The site on this bacterial ACT domain-containing protein consists largely of β-strands and their adjoining loops, where aromatic and aliphatic side chains lie among hydroxyl groups and charges. A binder must cover the nonpolar surface without leaving the neighboring polar groups buried and unpaired.

Target sequence: MGVSQISVFIESRPGHMSRVLESFNEARVSVRGYSASDTGDYGIVRFIVDDPDKALSVLEQMGAAATKTEVLCLRLADKPGELARIMGIMARNNINVVYSYSLISTYIAISVKDLKAAEDILRGEPVELIEQSDLVGYFDSVEAQGNAPEEGR

Starting design, a helical minibinder of 89 residues: GIEELEEAVEESIVAAERAKRILKGKRPRKALNAFLTEIIMGLAGELREALGDEEAEEEMEELEEAAARSIDAFIRRLERLLRKVRRRR

Predicted starting complex, target first:
């Protein structure tokens, strides 16, 4: 059941990313992570958001070239060696990592060719698989005071 | 199911057509190829669920080959897939 990733194919122009982010903000879509690759005239930006369907709707209304893909999302504990441990688990299970990037929080997104097969294997490993519904509530549960404004968006 | 796959393919065609308009006649780049690969990966779950693993893999391979040739070839292959899916409804 991975996490939804929104991928956007864009022309590399000043202000384009800013317009996308402002449109997400107006629609109350929170960006939980992103990765941008730029090859001069064109780029691809990948977003992990709290509401992927709303994000995709916003991008469609803007006329953007966007698509939704599922990726693994794992907790990357704030401990020495955790990235090496997680990548070692992927390697010994013969799970090829197509690409990966960290989220704003302590999570990592990992693209794999066969998500369901990878999830089935990883359920037997000492890793925390993150689901889309966890992305809405994670910051709320970390903030002990319960007065964080983002909880209600 | 087959209805969810039909919708996913329709959405993929829209995404690919928008990428084509953004190119404005320029040649494909690494970013375009990465985007077309994301479209294919986004279809993978629905393909496997609706068509089974073997047929889904065949469709994904043909889409990958089409993407390597051109954006127009990729769109034509998606349109062929859509017609195939509609015949199965």
């Amino acid at each position: 059941m991975g996490v939804s990733q929104i991928s956007v194919f864009i022309e590399s122009r000043p202000g384009h990313m800013s317009r996308v982010l402002e449109s997400f903000n107006e629609a109350r879509v929170s960006v939980r992570g992103y990765s941008a690759s730029d090859t001069g005239d064109y780029g691809i930006v990948r977003f992990i958001v709290d509401d992927p369907d709303k994000a995709l709707s916003v991008l469609e209304q803007m006329g953007a070239a966007a698509t939704k893909t599922e990726v693994l999302c794992l907790r990357l504990a704030d401990k020495p060696g955790e990235l090496a441990r997680i990548m070692g688990i992927m390697a010994r299970n013969n799970i090829n990592v197509v690409y990966s990037y960290s989220l704003i929080s302590t999570y990592i997104a990992i693209s794999v060719k066969d998500l369901k097969a990878a999830e089935d294997i990883l359920r037997g490993e000492p890793v925390e698989l993150i689901e889309q519904s966890d992305l809405v509530g994670y910051f709320d549960s970390v903030e002990a005071q319960g007065n964080a404004p983002e909880e209600g968006r | 199911g087959i209805e969810e796959l039909e919708e996913a393919v329709e959405e993929s065609i829209v995404a690919a057509e928008r990428a084509k308009r953004i190119l404005k006649g320029k040649r494909p780049r690494k970013a375009l190829n990465a985007f077309l690969t994301e479209i294919i990966m986004g279809l993978a779950g629905e393909l496997r669920e609706a068509l089974g693993d073997e047929e889904a893999e065949e469709e994904m391979e043909e889409l990958e080959e089409a993407a390597a040739r051109s954006i127009d070839a990729f769109i034509r292959r998606l349109e062929r897939l859509l017609r195939k899916v509609r015949r199965r409804r």

All structures and binding outcomes described here are computed predictions, not measurements. Each trial applies its swaps to the incumbent, the best design up to that point.

## Trial 1: F35I/E57M

Binder Phe35, in helix 2, contacts target Ser7, Val8, Phe9, Ile44 and Ala65 through Thr67, while Glu57 in helix 3 has no stable contact. Introduced into the binder, F35I/E57M gives a predicted affinity that is severely compromised. Ile35 reaches only Ser7, Phe9 and Ile44, and Met57 stays off the target. Reduced coverage at position 35 is the likely cause, although the swaps are not separated.

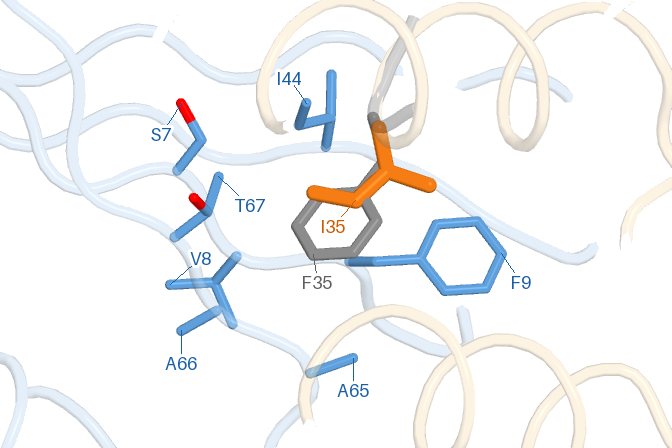
F35I, with the old side chain in gray, the new in orange and target residues, including Phe9, Ile44 and Thr67, in blue. Each close-up shows one of several predicted models, with close polar atoms joined by dashes; the text follows the consensus of the predictions, so the two can differ.

## Trial 2: K24L/L32Y

Binder loop residue Lys24 forms a salt bridge with target Glu11, and Leu32 in helix 2 rests on target Phe9. In the incumbent, K24L/L32Y produces a large loss in predicted binding. The salt bridge disappears, while Tyr32 still meets Phe9. The lost charge pair, the bulkier ring or both may be responsible.

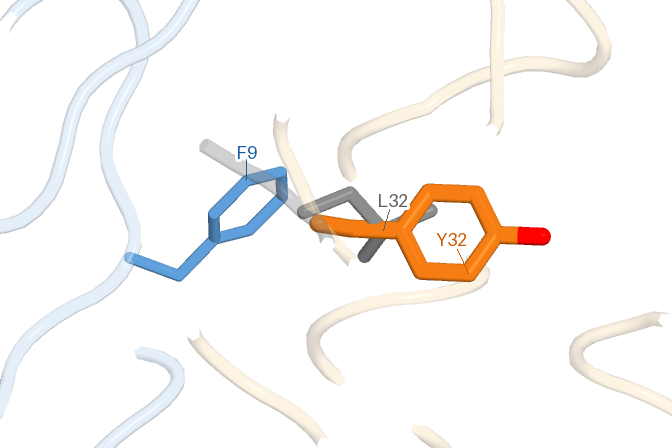
L32Y beside target Phe9.

## Trial 3: L32A/E38D

In helix 2, Leu32 touches target Phe9, while Glu38 pairs with target Arg46, contacts Ser7 and hydrogen-bonds to Thr69 and Tyr99. With L32A/E38D in place, the target is predicted to be engaged better than by the incumbent, and both swaps are carried forward. Ala32 retains Phe9. Asp38 keeps the salt bridge and a backbone hydrogen bond with Thr69, loses Tyr99 and gains a hydrogen bond to Ser7. Shorter side chains may seat the helix more comfortably, but neither swap can be credited alone.

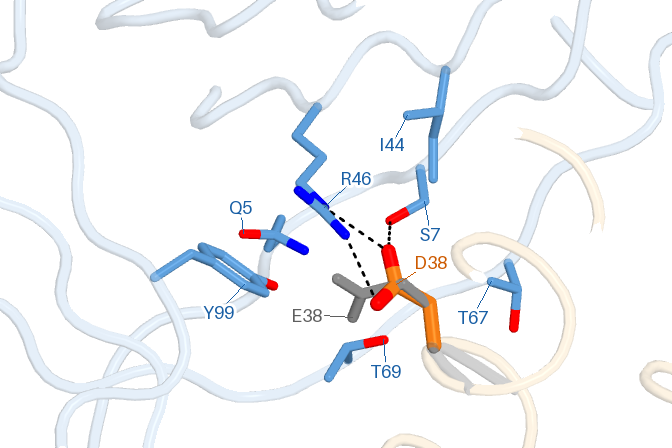
E38D among target Ser7, Arg46, Thr69 and Tyr99.

## Trial 4: I22Q/L23A

Ile22 and Leu23, at the end of binder helix 1, both lie against target Phe9 and Tyr42. I22Q/L23A leaves the modelled hold on the target about as it was, and the incumbent stays. Gln22 keeps Phe9 and makes a backbone hydrogen bond with Tyr42, whereas Ala23 only grazes the two rings. Large hydrophobic side chains therefore seem dispensable here.

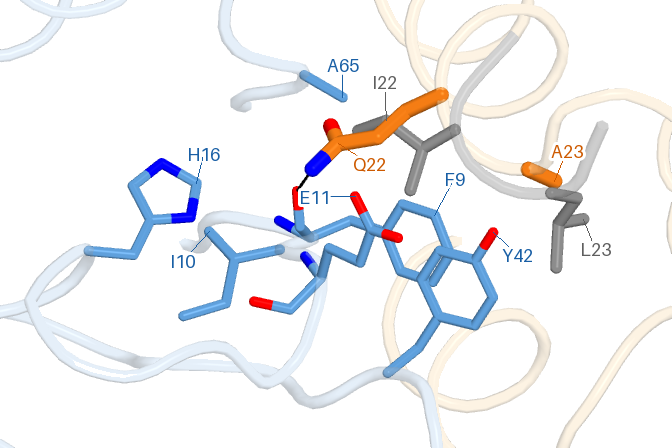
I22Q/L23A near target Phe9 and Tyr42.

## Trial 5: R18E/F35A

Arg18 in binder helix 1 pairs with target Glu60 and hydrogen-bonds to the backbone of Glu60 and Ala64. Binder Phe35 spans the patch around target Phe9, Ile44 and Thr67. R18E/F35A is notable because it greatly impairs predicted binding. No reliable pose emerges, so new contacts cannot be assigned. Charge reversal near Glu60 and removal of the ring are both plausible causes.

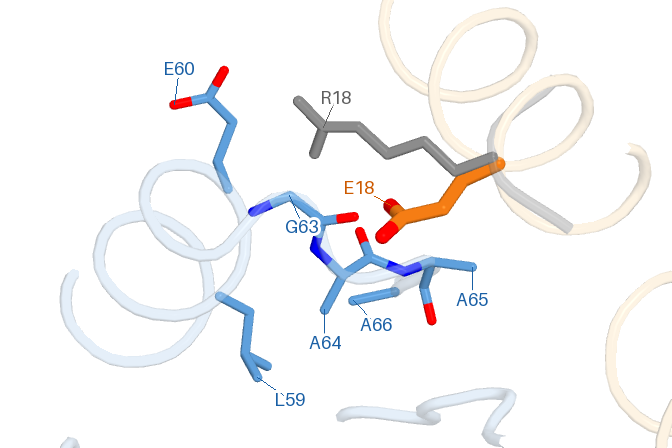
R18E, laid onto the earlier design's pose, near target Glu60, Gly63 and Ala64.

## Trial 6: A31S/G42D

In binder helix 2, Ala31 sits against target Phe9, Tyr42 and Gly43, and Gly42 brushes target Lys68 and Thr69. Predicted binding by the A31S/G42D variant trails far behind that of the incumbent. Ser31 hydrogen-bonds to the Tyr42 backbone but no longer packs against either aromatic residue, and Asp42 meets Lys68 without forming a salt bridge. Both polar groups may cost more to desolvate than they return.

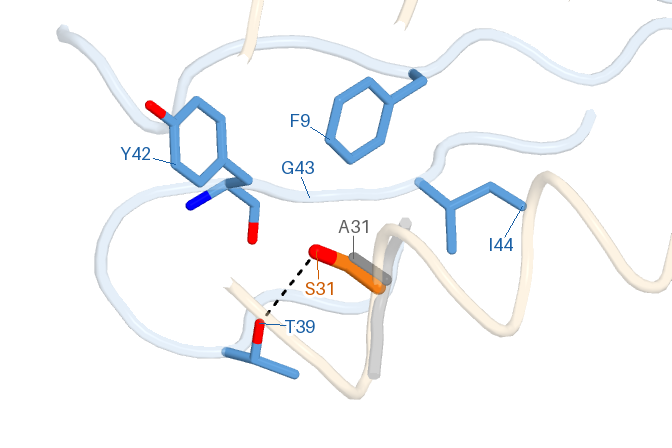
A31S beside target Phe9, Tyr42 and Gly43.

## Trial 7: A31M/D38N

Binder Ala31 lies close to target Phe9, Tyr42 and Gly43, and binder Asp38 pairs with target Arg46. Introducing A31M/D38N gives a computed affinity that is much reduced. Met31 contacts target Ser37, Thr39 and Gly43 but neither aromatic residue, and binder Ala34 loses target Ile44. Asn38 hydrogen-bonds to target Ser7, Arg46 and Tyr99 but cannot form a salt bridge. Crowding at position 31 and loss of charge at 38 could each contribute.

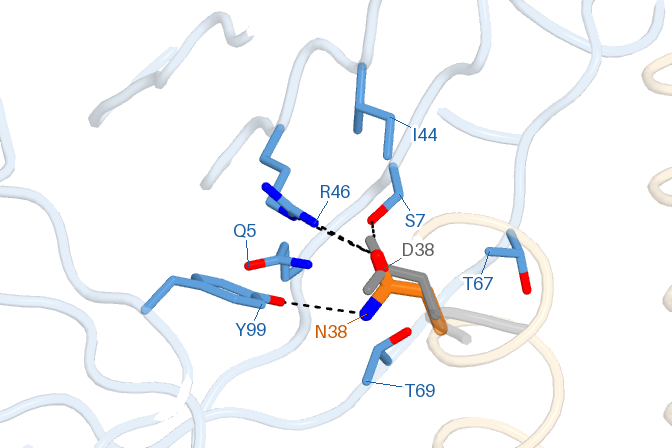
D38N among target Ser7, Arg46, Thr69 and Tyr99.

## Trial 8: D38E/A68P

Binder Asp38 engages target Ser7, Arg46 and Thr69, while Ala68 in helix 3 makes no lasting contact. Introduced into the incumbent, D38E/A68P produces essentially no net change in predicted binding and is not retained. Glu38 keeps the salt bridge and recovers target Tyr99, and Pro68 gains no partner. Either acid appears acceptable at position 38, unless the proline masks a difference.

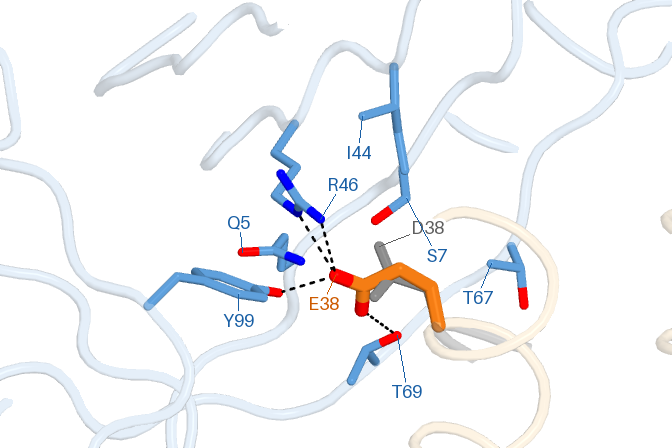
D38E among target Ser7, Arg46, Thr69 and Tyr99.

## Trial 9: A15L/I39M

Ala15 in binder helix 1 just reaches target Ala65 and Ala66, and Ile39 in helix 2 rests on target Thr67. With A15L/I39M in place, the modelled target is engaged less well than by the incumbent. Leu15 contacts all three residues and Met39 keeps Thr67, but binder Phe35 loses target Ile44 and binder Arg18 loses target Gly63. The added bulk may create contacts at the expense of more useful ones.

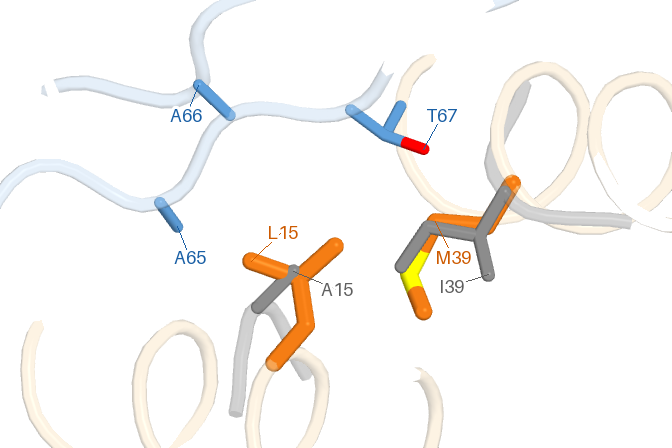
A15L/I39M beside target Ala65, Ala66 and Thr67.

## Trial 10: A31T/D38Y

Binder Ala31 adjoins target Phe9, Tyr42 and Gly43, while binder Asp38 offsets the charge of target Arg46. A31T/D38Y is of interest because it sharply weakens predicted binding. Thr31 adds target Thr39 and Ile44, and Tyr38 hydrogen-bonds to Arg46 in place of the salt bridge. Binder Ala32, Ala34 and Phe35 lose target Phe9, Ile44 and Ser7, respectively, suggesting that the larger residues disturb the seating of helix 2.

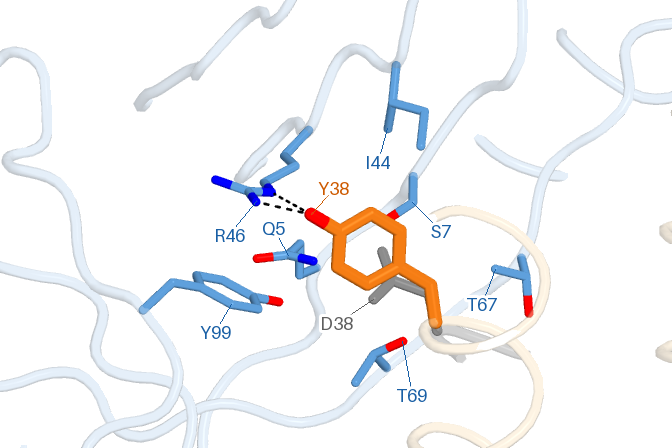
D38Y among target Ser7, Ile44, Arg46 and Tyr99.

## Trial 11: A34M/F35S

In binder helix 2, Ala34 touches target Ile44, and Phe35 extends from there to target Phe9 and Thr67. Computed binding by the A34M/F35S variant falls far short of that of the incumbent. The binder cannot be placed with confidence. Loss of the ring fits the earlier results at position 35, although Met34 may also crowd the interface.

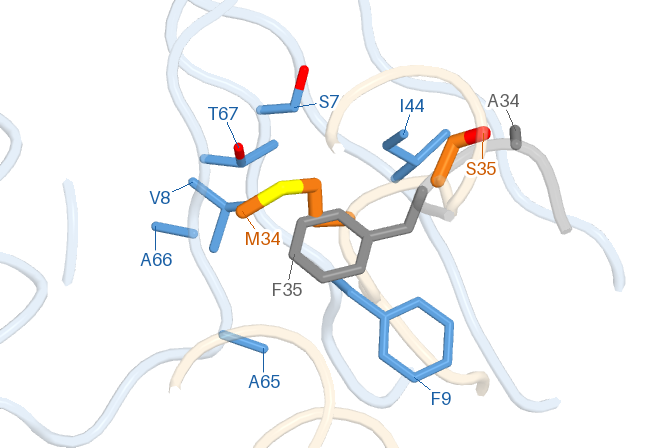
A34M/F35S, laid onto the earlier design's pose, near target Phe9, Ile44 and Thr67.

## Trial 12: K24I/I39T

In the incumbent, loop residue Lys24 has only marginal contact with target Glu11, and Ile39 in helix 2 covers target Thr67. Placed in the binder, K24I/I39T gives a much lower predicted affinity. Ile24 has no persistent partner, and Thr39 still touches Thr67. These small contact changes do not explain the size of the loss.

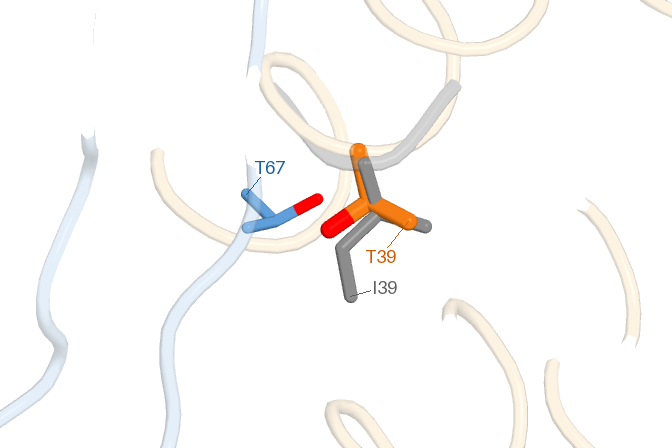
I39T beside target Thr67.

## Trial 13: L23Q/I39K

Binder Leu23 contacts target Phe9 and Tyr42, with a backbone hydrogen bond to the latter, and binder Ile39 meets target Thr67. In the incumbent, L23Q/I39K produces a loss in predicted binding. Gln23 keeps only its packing against Tyr42, Lys39 adds a hydrogen bond to Thr67, and binder Phe35 loses target Ile44. Because alanine is tolerated at position 23 in trial 4, Lys39 is the stronger suspect, though Gln23 is not excluded.

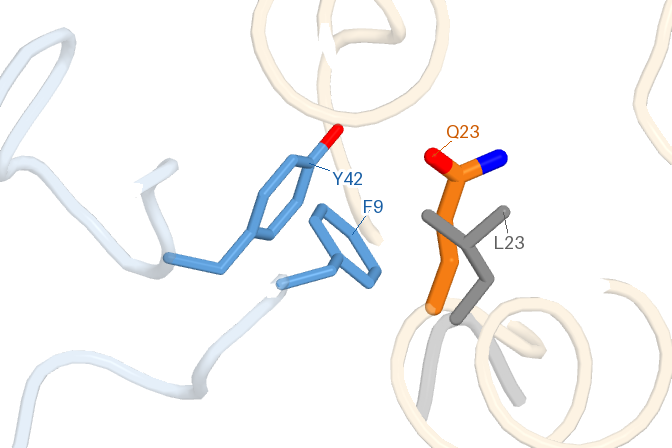
L23Q beside target Phe9 and Tyr42.

## Trial 14: R27P/R29P

Both arginines lie in the binder loop between helices 1 and 2, where Arg27 has no regular target contact and Arg29 leans on target Tyr42. With R27P/R29P in place, predicted engagement of the target is better than with the incumbent, and both swaps are carried forward. Pro29 keeps Tyr42 and Pro27 gains no partner, so contacts do not account for the improvement. Proline restricts the backbone, and one or both may help hold the loop in its bound shape.

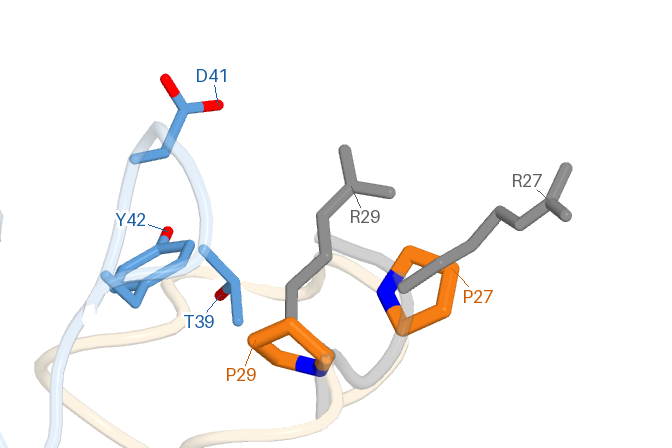
R27P/R29P near target Thr39, Asp41 and Tyr42.

## Trial 15: K26N/F35M

Binder loop residue Lys26 lies along target Tyr42, and binder Phe35 covers its broad patch on the strands. K26N/F35M leaves the predicted hold on the target looser than the incumbent's. Asn26 hydrogen-bonds to Tyr42, and Met35 keeps much of the patch but misses target Val8 and Ala65. Flexible methionine may be only a partial substitute for the flat ring, although Asn26 could share in the loss.

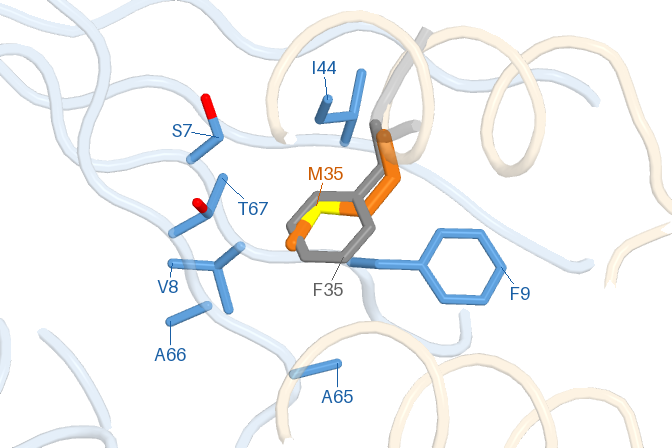
F35M among target Val8, Phe9, Ile44, Ala65 and Thr67.

## Trial 16: A19Q/I22M

In binder helix 1, Ala19 touches target Phe9, and Ile22 touches both Phe9 and Tyr42. A19Q/I22M merits attention because it impairs computed binding. Both new residues retain Phe9, and Met22 adds target Ile10 and a backbone hydrogen bond with Tyr42. The contacts offer no clear explanation, though a larger polar residue at position 19 may fit poorly against Phe9.

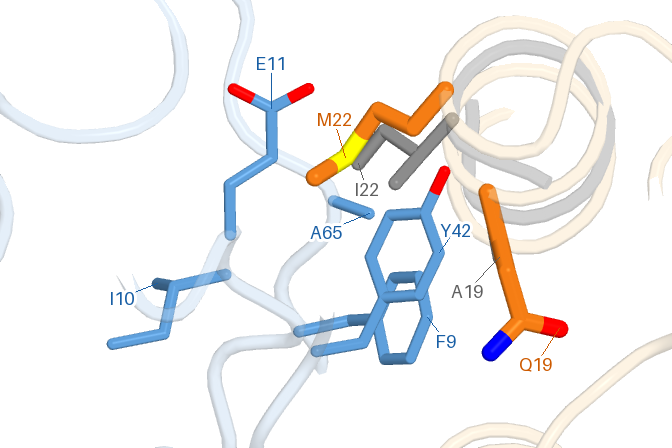
A19Q/I22M near target Phe9, Ile10 and Tyr42.

## Trial 17: A8L/A32I

Ala8 in binder helix 1 makes no stable contact, and Ala32 in helix 2 meets target Phe9. Predicted binding by the A8L/A32I variant resembles that of the incumbent, which is retained. Leu8 remains off the interface, and Ile32 keeps Phe9. Position 32 apparently accepts more than one size of aliphatic side chain.

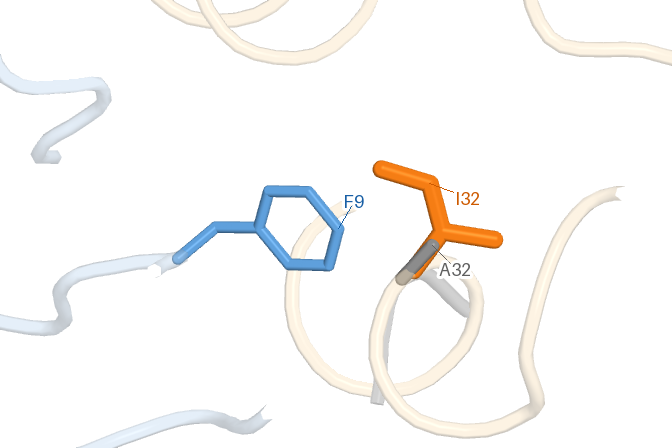
A32I beside target Phe9.

## The resulting design

The best design combines L32A/E38D with R27P/R29P. It is predicted to bind better than the starting design, and its interface is modelled with confidence.

Final sequence: GIEELEEAVEESIVAAERAKRILKGKPPPKAANAFLTDIIMGLAGELREALGDEEAEEEMEELEEAAARSIDAFIRRLERLLRKVRRRR

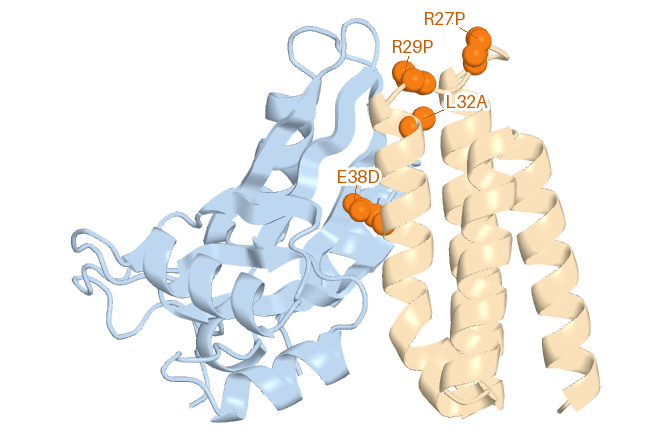
The final complex, with the target in pale blue, the binder in pale orange and the side chains changed by R27P/R29P/L32A/E38D as orange spheres.

## What the predictions favor

Because all swaps come in pairs, preferences at single positions are inferences. The predictions favor an interface carried by binder helix 2, with Phe35 spread across the patch around target Phe9, Ile44 and Thr67, and an acid, either Asp or Glu, at position 38 opposite target Arg46. Around these binder residues they favor alanine at 31 and probably 34, an aliphatic residue at 32, and isoleucine at 39.

Elsewhere on the binder, they support keeping Arg18 near target Glu60 and Ala64, Lys24 near target Glu11, small residues at 15 and 19, and the proline pair in the loop. Positions 22 and 23 allow some variation. The changes to avoid are removing the ring at 35, neutralizing 38, and adding bulk or polarity where the helices sit close to the target, even when doing so creates new contacts.